The target is an SH2 domain-containing protein from Neobatrachia, possibly just one domain of it.

Target sequence: MGLESKPWYGGEMERREAEWALRRINKDGCFLVRHSSAQNQSHSYTLAVLYHDHIYNIPIRTAGTLGFSLGKEGKRHEEVFPSIVHLIEHYQIEQLYLVNRQTSERESTALLYPALL

Starting binder sequence: LEELIKKAKKHEKKNAKEIAEERGYDPKTVKLKILKAEKEGNYIRVYQMILDKKGNPIRMFSERIPIKELLQ

This is the structural model for those sequences.
Amino acid sequence: MGLESKPWYGGEMERREAEWALRRINKDGCFLVRHSSAQNQSHSYTLAVLYHDHIYNIPIRTAGTLGFSLGKEGKRHEEVFPSIVHLIEHYQIEQLYLVNRQTSERESTALLYPALL
Amino acid sequence: LEELIKKAKKHEKKNAKEIAEERGYDPKTVKLKILKAEKEGNYIRVYQMILDKKGNPIRMFSERIPIKELLQ
Repeated sequence: MGLESKPWYGGEMERREAEWALRRINKDGCFLVRHSSAQNQSHSYTLAVLYHDHIYNIPIRTAGTLGFSLGKEGKRHEEVFPSIVHLIEHYQIEQLYLVNRQTSERESTALLYPALL
Repeated sequence: LEELIKKAKKHEKKNAKEIAEERGYDPKTVKLKILKAEKEGNYIRVYQMILDKKGNPIRMFSERIPIKELLQ
């Protein structure tokens, strides 16, 4: 059940490479997880999702020593997942809510198509 | 610091049924366990586990409480 074997895990893949992979598939709900290139140490990974011709790059942050949380820091309430794999498996079933900051549109999708088969 | 953490944990224990409801659970079918609490800027973040009646873990959450509210 290792992270490294998942068809959605890009490892050290850079942001531009990840976006090329998603756009090559070009299906709503296609996704991958890569190492974050974020400048702070609270972000270990990034979930990248393509939906309606927009790529969302969502931080996956450590949540104390208990696991990982999805999204920007500072939320009043947030779910904590014991591993990245648990987090991804959750959103393969449940809707992930997306906000397009340019259009203010609110949308949702499950994680449907692993991008790195 | 330690006193604020104790107050935050007590607050969450007192409100366990309401917290379970906010998480989408019937309070009669689950239990809430407080895992830890830690300082987060001007807040205390409390980590919670929702368990079934047999004690099996279901989901984990966190929420933050303003320190200002704990000092009242």

All structures and binding effects described here came from prediction, and none from a laboratory measurement.

## Trial 1: S62G

S62G reduced predicted binding, so the starting design remained the template, the best design so far. In the binder's third strand, S62 made a backbone-to-backbone hydrogen bond with target E78. Glycine kept it, but binder M60 lost contact with target P82. Glycine's flexibility may have loosened the strand.

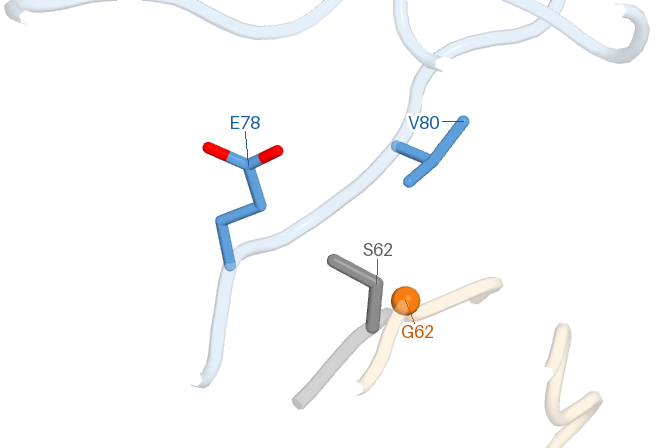
Binder S62G near target E78 and V80, with the old side chain gray, the new one orange and target residues blue. Dashes in these pictures mark polar contacts in a single prediction; a bond that most other predictions lack is treated as absent in the text.

## Trial 2: R59K+S62F

R59K+S62F ranked far lower. Both positions lay in the third strand, where R59 had formed a salt bridge with target E79. Lysine preserved the charge with a shorter reach, while phenylalanine added considerable bulk. The variant could not be placed reliably on the target, and either mutation could have been responsible.

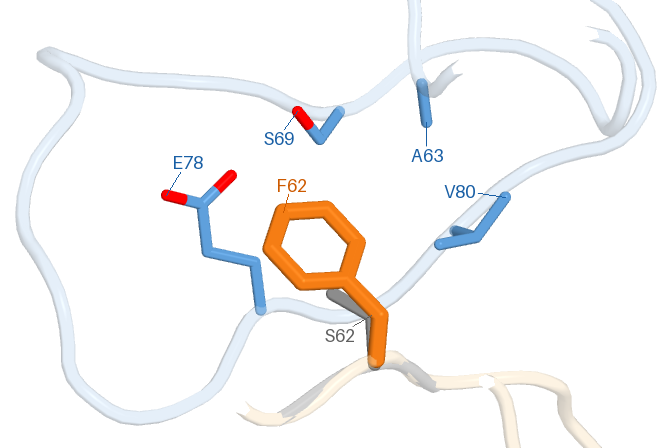
Binder S62F with target A63, S69, E78 and V80.

## Trial 3: R59H+F61A

With R59H+F61A, predicted affinity was much lower. Target E79 had paired with the charge of binder R59 and rested against the ring of binder F61. A mostly neutral histidine and a small alanine would probably weaken both interactions, although no trustworthy complex emerged to confirm this.

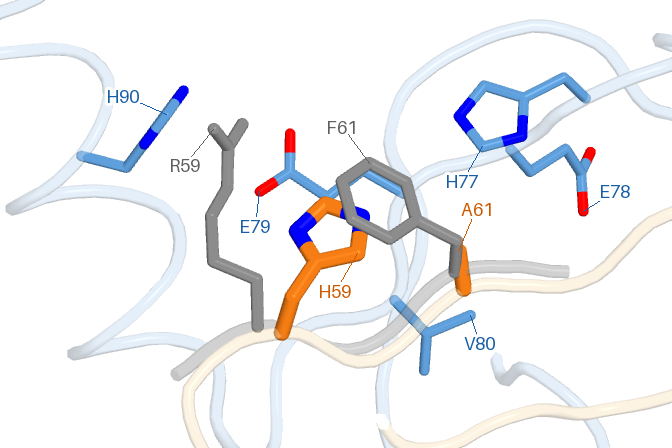
Binder R59H+F61A with target H77, E78, E79, V80 and H90.

## Trial 4: E22S

The calculation strongly disfavored E22S. E22, in the binder's first helix, had only grazed target H77, yet the serine variant had no dependable binding position. So faint a contact did not explain the loss. Serine is a poorer helix former than glutamate, which may have mattered.

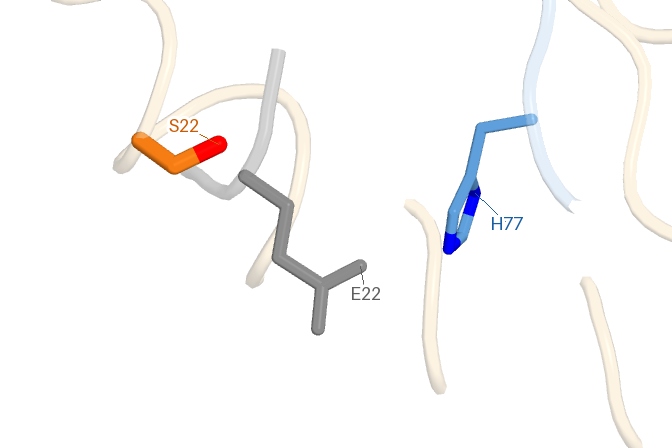
Binder E22S near target H77, with the variant laid onto the template's pose.

## Trial 5: R23K+R45H

R23K+R45H was predicted to bind far worse. R45, in the binder's second strand, had made a salt bridge with target E78 and a hydrogen bond to the backbone of target K75. R23, in the first helix, had just brushed target H77.

The binder docked differently, and neither replacement held a consistent target contact. Losing the long, charged R45 was the likelier cause, though it was not tested alone.

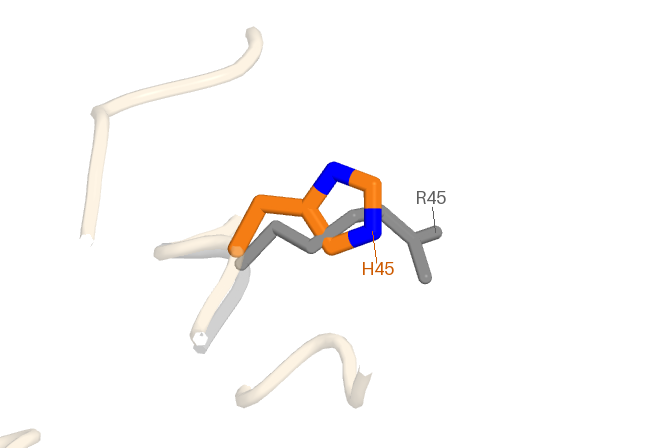
Binder R45H, with the old binder laid onto the new pose and no target residue close enough to draw.

## Trial 6: R23F+K36E

R23F+K36E improved predicted binding and became the template. In the binder's first strand, K36 had simply leaned against target L66. Glutamate kept that contact and added hydrogen bonds to target T65, including its backbone. A carboxylate can accept hydrogen bonds from such a loop, whereas lysine can only donate them.

Binder Y47 also gained contact with target G64 and binder E63 formed a salt bridge with target R76, while binder F61 left target E79. F23 made no persistent target contact in this model. The new bonds pointed to E36, but the two mutations were never separated.

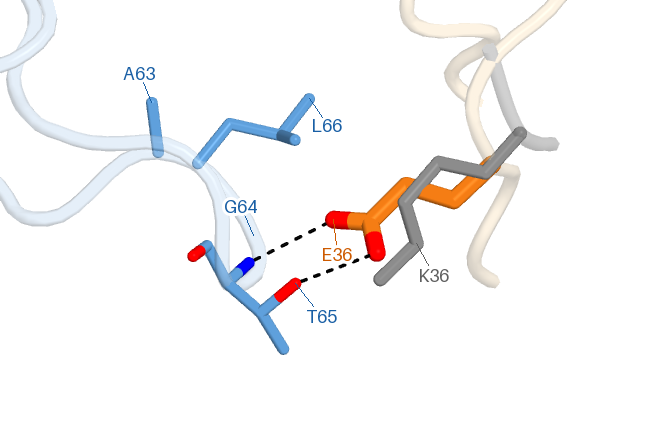
Binder K36E with target A63, G64, T65 and L66.

## Trial 7: N15R+I19V

N15R+I19V ranked higher and was carried forward as the template. Neither first-helix position had been in regular contact with the target. V19 still was not, and R15 came close to target R76, a pairing of positive charges that would normally be unfavorable.

Binder F61 newly settled against target H77. A small adjustment between the binder's helix and sheet might have allowed this, but the mutated residues' own contacts did not account for the gain.

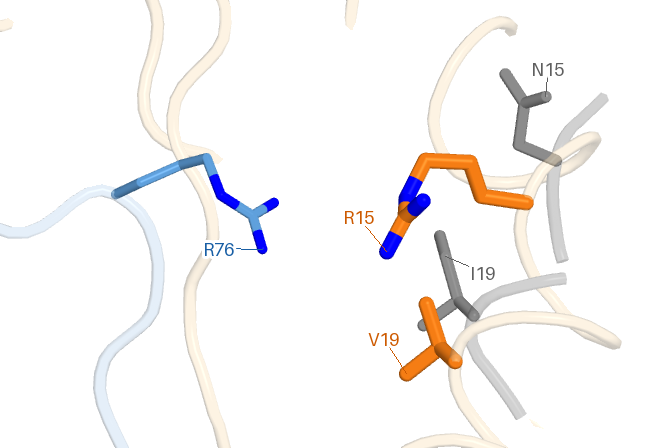
Binder N15R+I19V near target R76.

## Trial 8: S62F+R64D

Predicted binding fell sharply with S62F+R64D. F62 retained the backbone bond to target E78 and lay against target A63, E78 and V80. Further along the third strand, R64 had rested on target G74 and R76 and hydrogen-bonded to both backbones. Aspartate lost all of this and put a negative charge near target E78.

In the binder's first strand, L35 lost target L66 and E36 lost its bonds to target T65. The phenylalanine's added contacts did not rescue the pair, and its bulk may even have pushed that strand away.

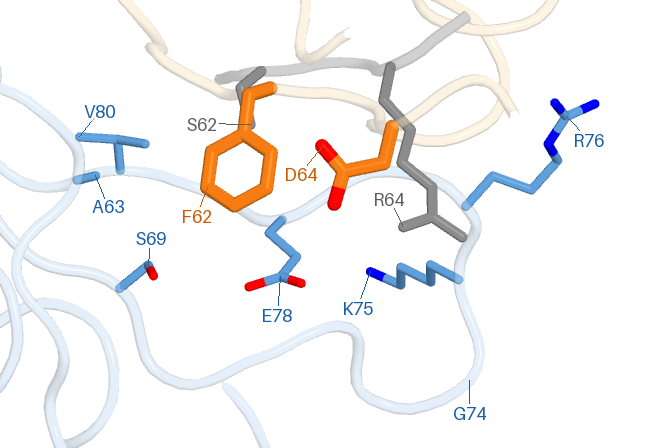
Binder S62F+R64D with target A63, S69, G74, K75, R76, E78 and V80.

## Trial 9: A8G+E63I

A8G+E63I left predicted binding essentially unchanged, and the template was kept. Position 8, in the first helix, had no lasting target contact before or after. In the third strand, E63 had both touched and hydrogen-bonded to target H77. Isoleucine preserved only the packing, and binder F61 slipped off that histidine. The hydrogen bond appeared dispensable.

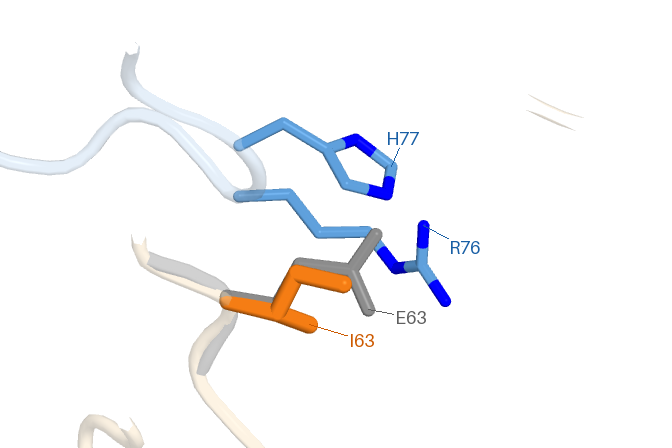
Binder E63I with target R76 and H77.

## Trial 10: H11Y+E63I

H11Y+E63I ranked about level with the template and was not adopted. Neither histidine nor tyrosine at helix position 11 engaged the target consistently. I63 again lay against target H77 without a hydrogen bond, binder F61 again lost that residue, and binder R64 picked up contact with target K75. This second neutral result suggested that position 63 did not need a charge.

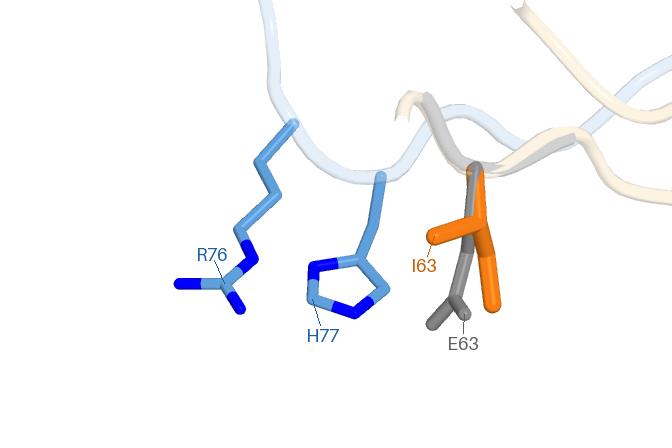
Binder E63I beside target R76 and H77.

## Trial 11: E63Y+R64N

E63Y+R64N was heavily disfavored by the calculation. Y63 lay against target R76 and H77 and hydrogen-bonded to that arginine. N64 kept the backbone pairing with target R76 and bonded to the backbone of target K75, but gave up the contacts R64 had made with target G74.

Binder R45 also abandoned target K75 and E78, moving to a salt bridge with target E73 that brought it near the like-charged target R61. The new hydrogen bonds apparently could not make up for the original contacts of the two binder arginines.

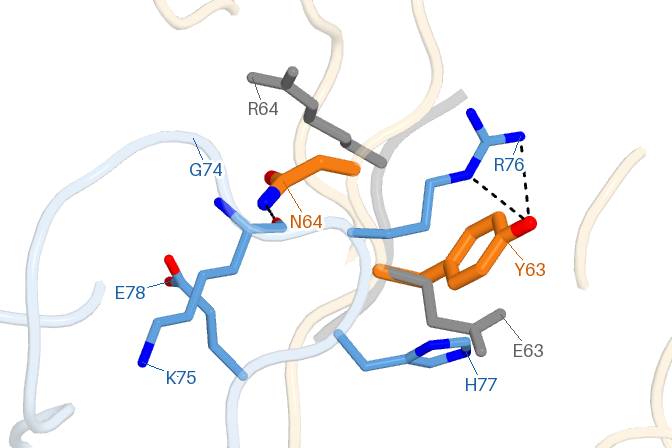
Binder E63Y+R64N with target G74, K75, R76, H77 and E78.

## Trial 12: F23M+R45H

F23M+R45H gave much lower predicted affinity. In this template, binder F23 rested against target H77, and methionine did the same. H45, however, only skimmed target E73, losing the arginine's bonds to target K75 and E78.

Binder E22 gained a hydrogen bond to target H77 while binder E63 lost one. As in trial 5, histidine at position 45 seemed too short and too weakly charged to replace arginine, although it again came with a second mutation.

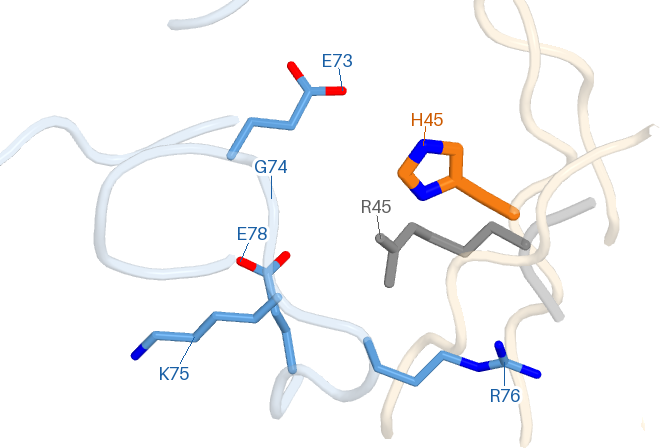
Binder R45H with target E73, G74, K75, R76 and E78.

## Trial 13: E38S+E63D

The calculation was largely indifferent to E38S+E63D, so the template stayed. E38, in the binder's first strand, had made marginal contact with target G64, which serine did not maintain. D63, despite being shorter than glutamate, still touched and hydrogen-bonded to target H77. Little had changed at the interface, consistent with the outcome.

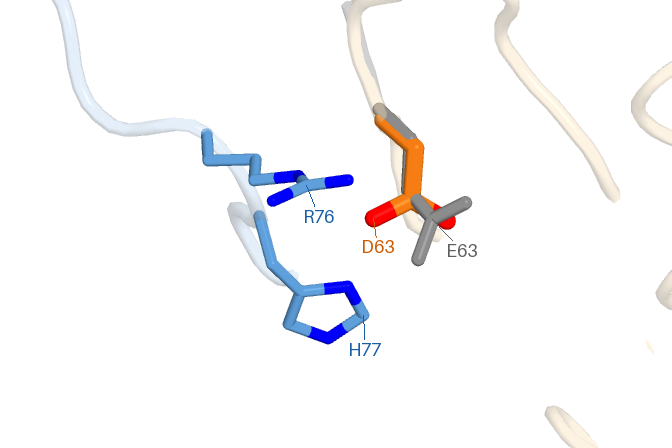
Binder E63D with target R76 and H77.

## Trial 14: S62D+E63I

S62D+E63I ranked far below the template. D62 kept the backbone pairing with target E78 and added a hydrogen bond to that backbone, but the two acidic side chains were now close together. I63 stayed against target H77.

Binder R64 formed a salt bridge with target E78 and took over the bond to target K75 from binder R45. Binder M60 and F61 lost target P82 and H77, respectively. Since E63I had been tolerated twice, the aspartate was the probable cause, perhaps through repulsion and a poor fit.

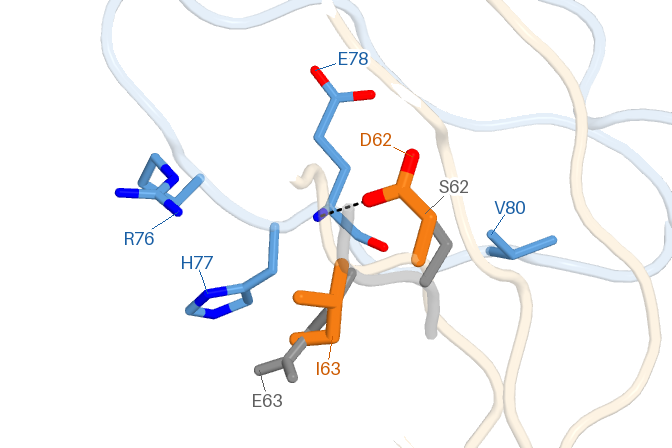
Binder S62D+E63I with target R76, H77, E78 and V80.

## Trial 15: S62T

S62T alone greatly reduced predicted binding. The backbone bond to target E78 survived, but binder Y47 lost target V80, and binder E36 lost both target L66 and its bond to the backbone of target T65.

Threonine adds just a methyl group and normally suits strands, so the result suggested a tight space. Together with the glycine, phenylalanine and aspartate variants, it implied that serine was small enough to fit without being too flexible.

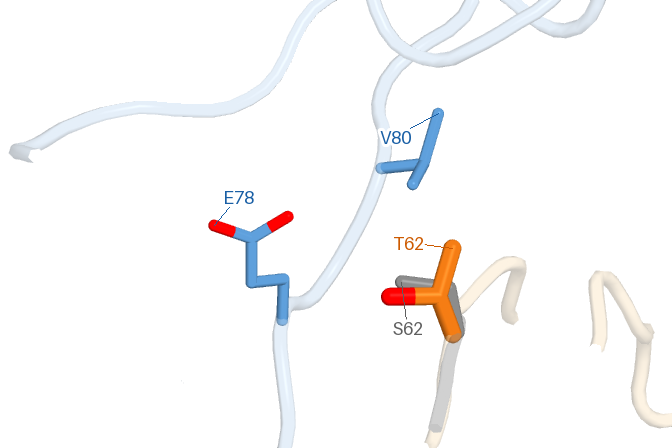
Binder S62T with target E78 and V80.

## Trial 16: R45A+M60I

R45A+M60I was predicted to bind much worse, and no reliable complex was obtained. Alanine removed the side chain that had held target K75 and E78. In the binder's third strand, M60 had paired its backbone with target V80 and lain across target V80 and P82, a surface that the stiffer, branched isoleucine might fit less well. Their separate effects remained unknown.

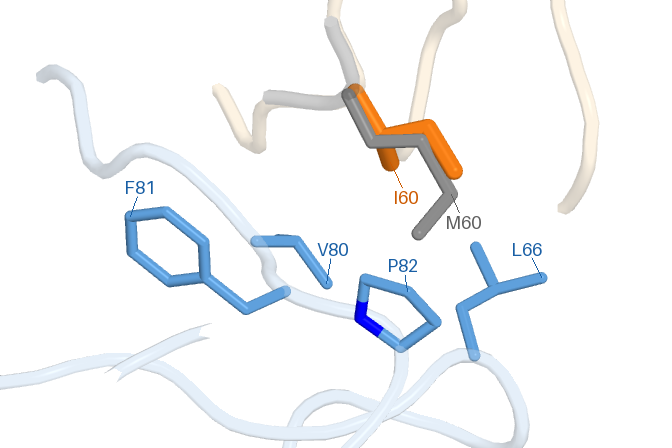
Binder M60I with target L66, V80, F81 and P82.

## Trial 17: I58L

I58L was favored by the calculation and became the template. Position 58 lay in the third strand, just before the interface residues R59 and M60, but neither side chain made sustained contact with the target. The contacts therefore offered no explanation, though leucine may have helped the strand sit better within the binder.

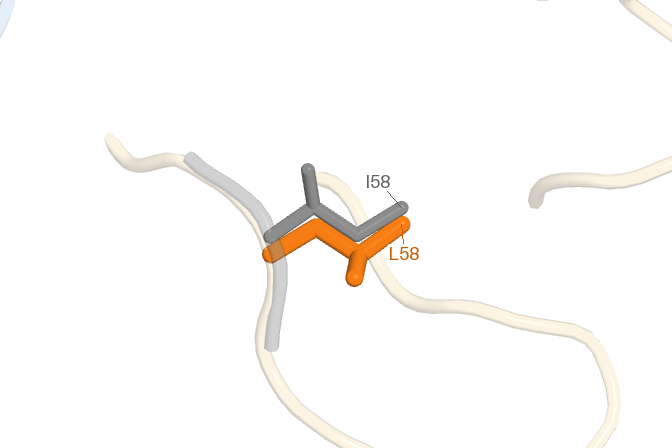
Binder I58L, with no target residue close enough to draw.

## The final design

The best design overall carried N15R+I19V+R23F+K36E+I58L. It ranked far higher than the start and had a confidently predicted interface.

Final sequence: LEELIKKAKKHEKKRAKEVAEEFGYDPKTVKLKILEAEKEGNYIRVYQMILDKKGNPLRMFSERIPIKELLQ

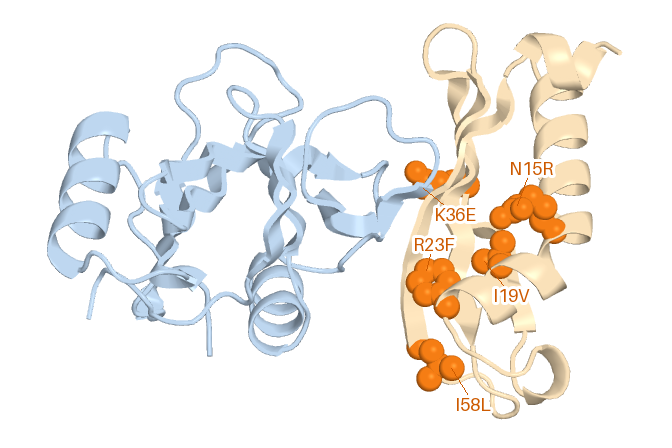
The final complex, with the target pale blue, the binder pale orange and side chains that differ from the start as orange spheres.

The predictions favored a binder strand paired along the target's edge, with backbone bonds from binder positions 60, 62 and 64 to target V80, E78 and R76. Serine was preferred at 62, where glycine and threonine each ranked lower alone, and phenylalanine and aspartate did so in combinations.

Long, positive side chains were favored around this strand: binder R45 for target E78 and K75, binder R59 for target E79, and binder R64 for the target's G74 to R76 loop. Every variant replacing one ranked far lower, though always with a second mutation present.

The best model covered target A63, L66, V80 and P82 with the hydrophobic or aromatic binder residues L35, Y47 and M60, while binder E36 hydrogen-bonded to target T65. Binder F23, F61 and E63 surrounded target H77, with position 63 also tolerating isoleucine or aspartate.

The calculations argued against adding bulk at binder position 62, placing acidic groups beside target E78, shortening the three arginines, or swapping binder E22 for serine. They also favored leucine at binder position 58, a reminder that residues with little or no target contact can still affect predicted binding.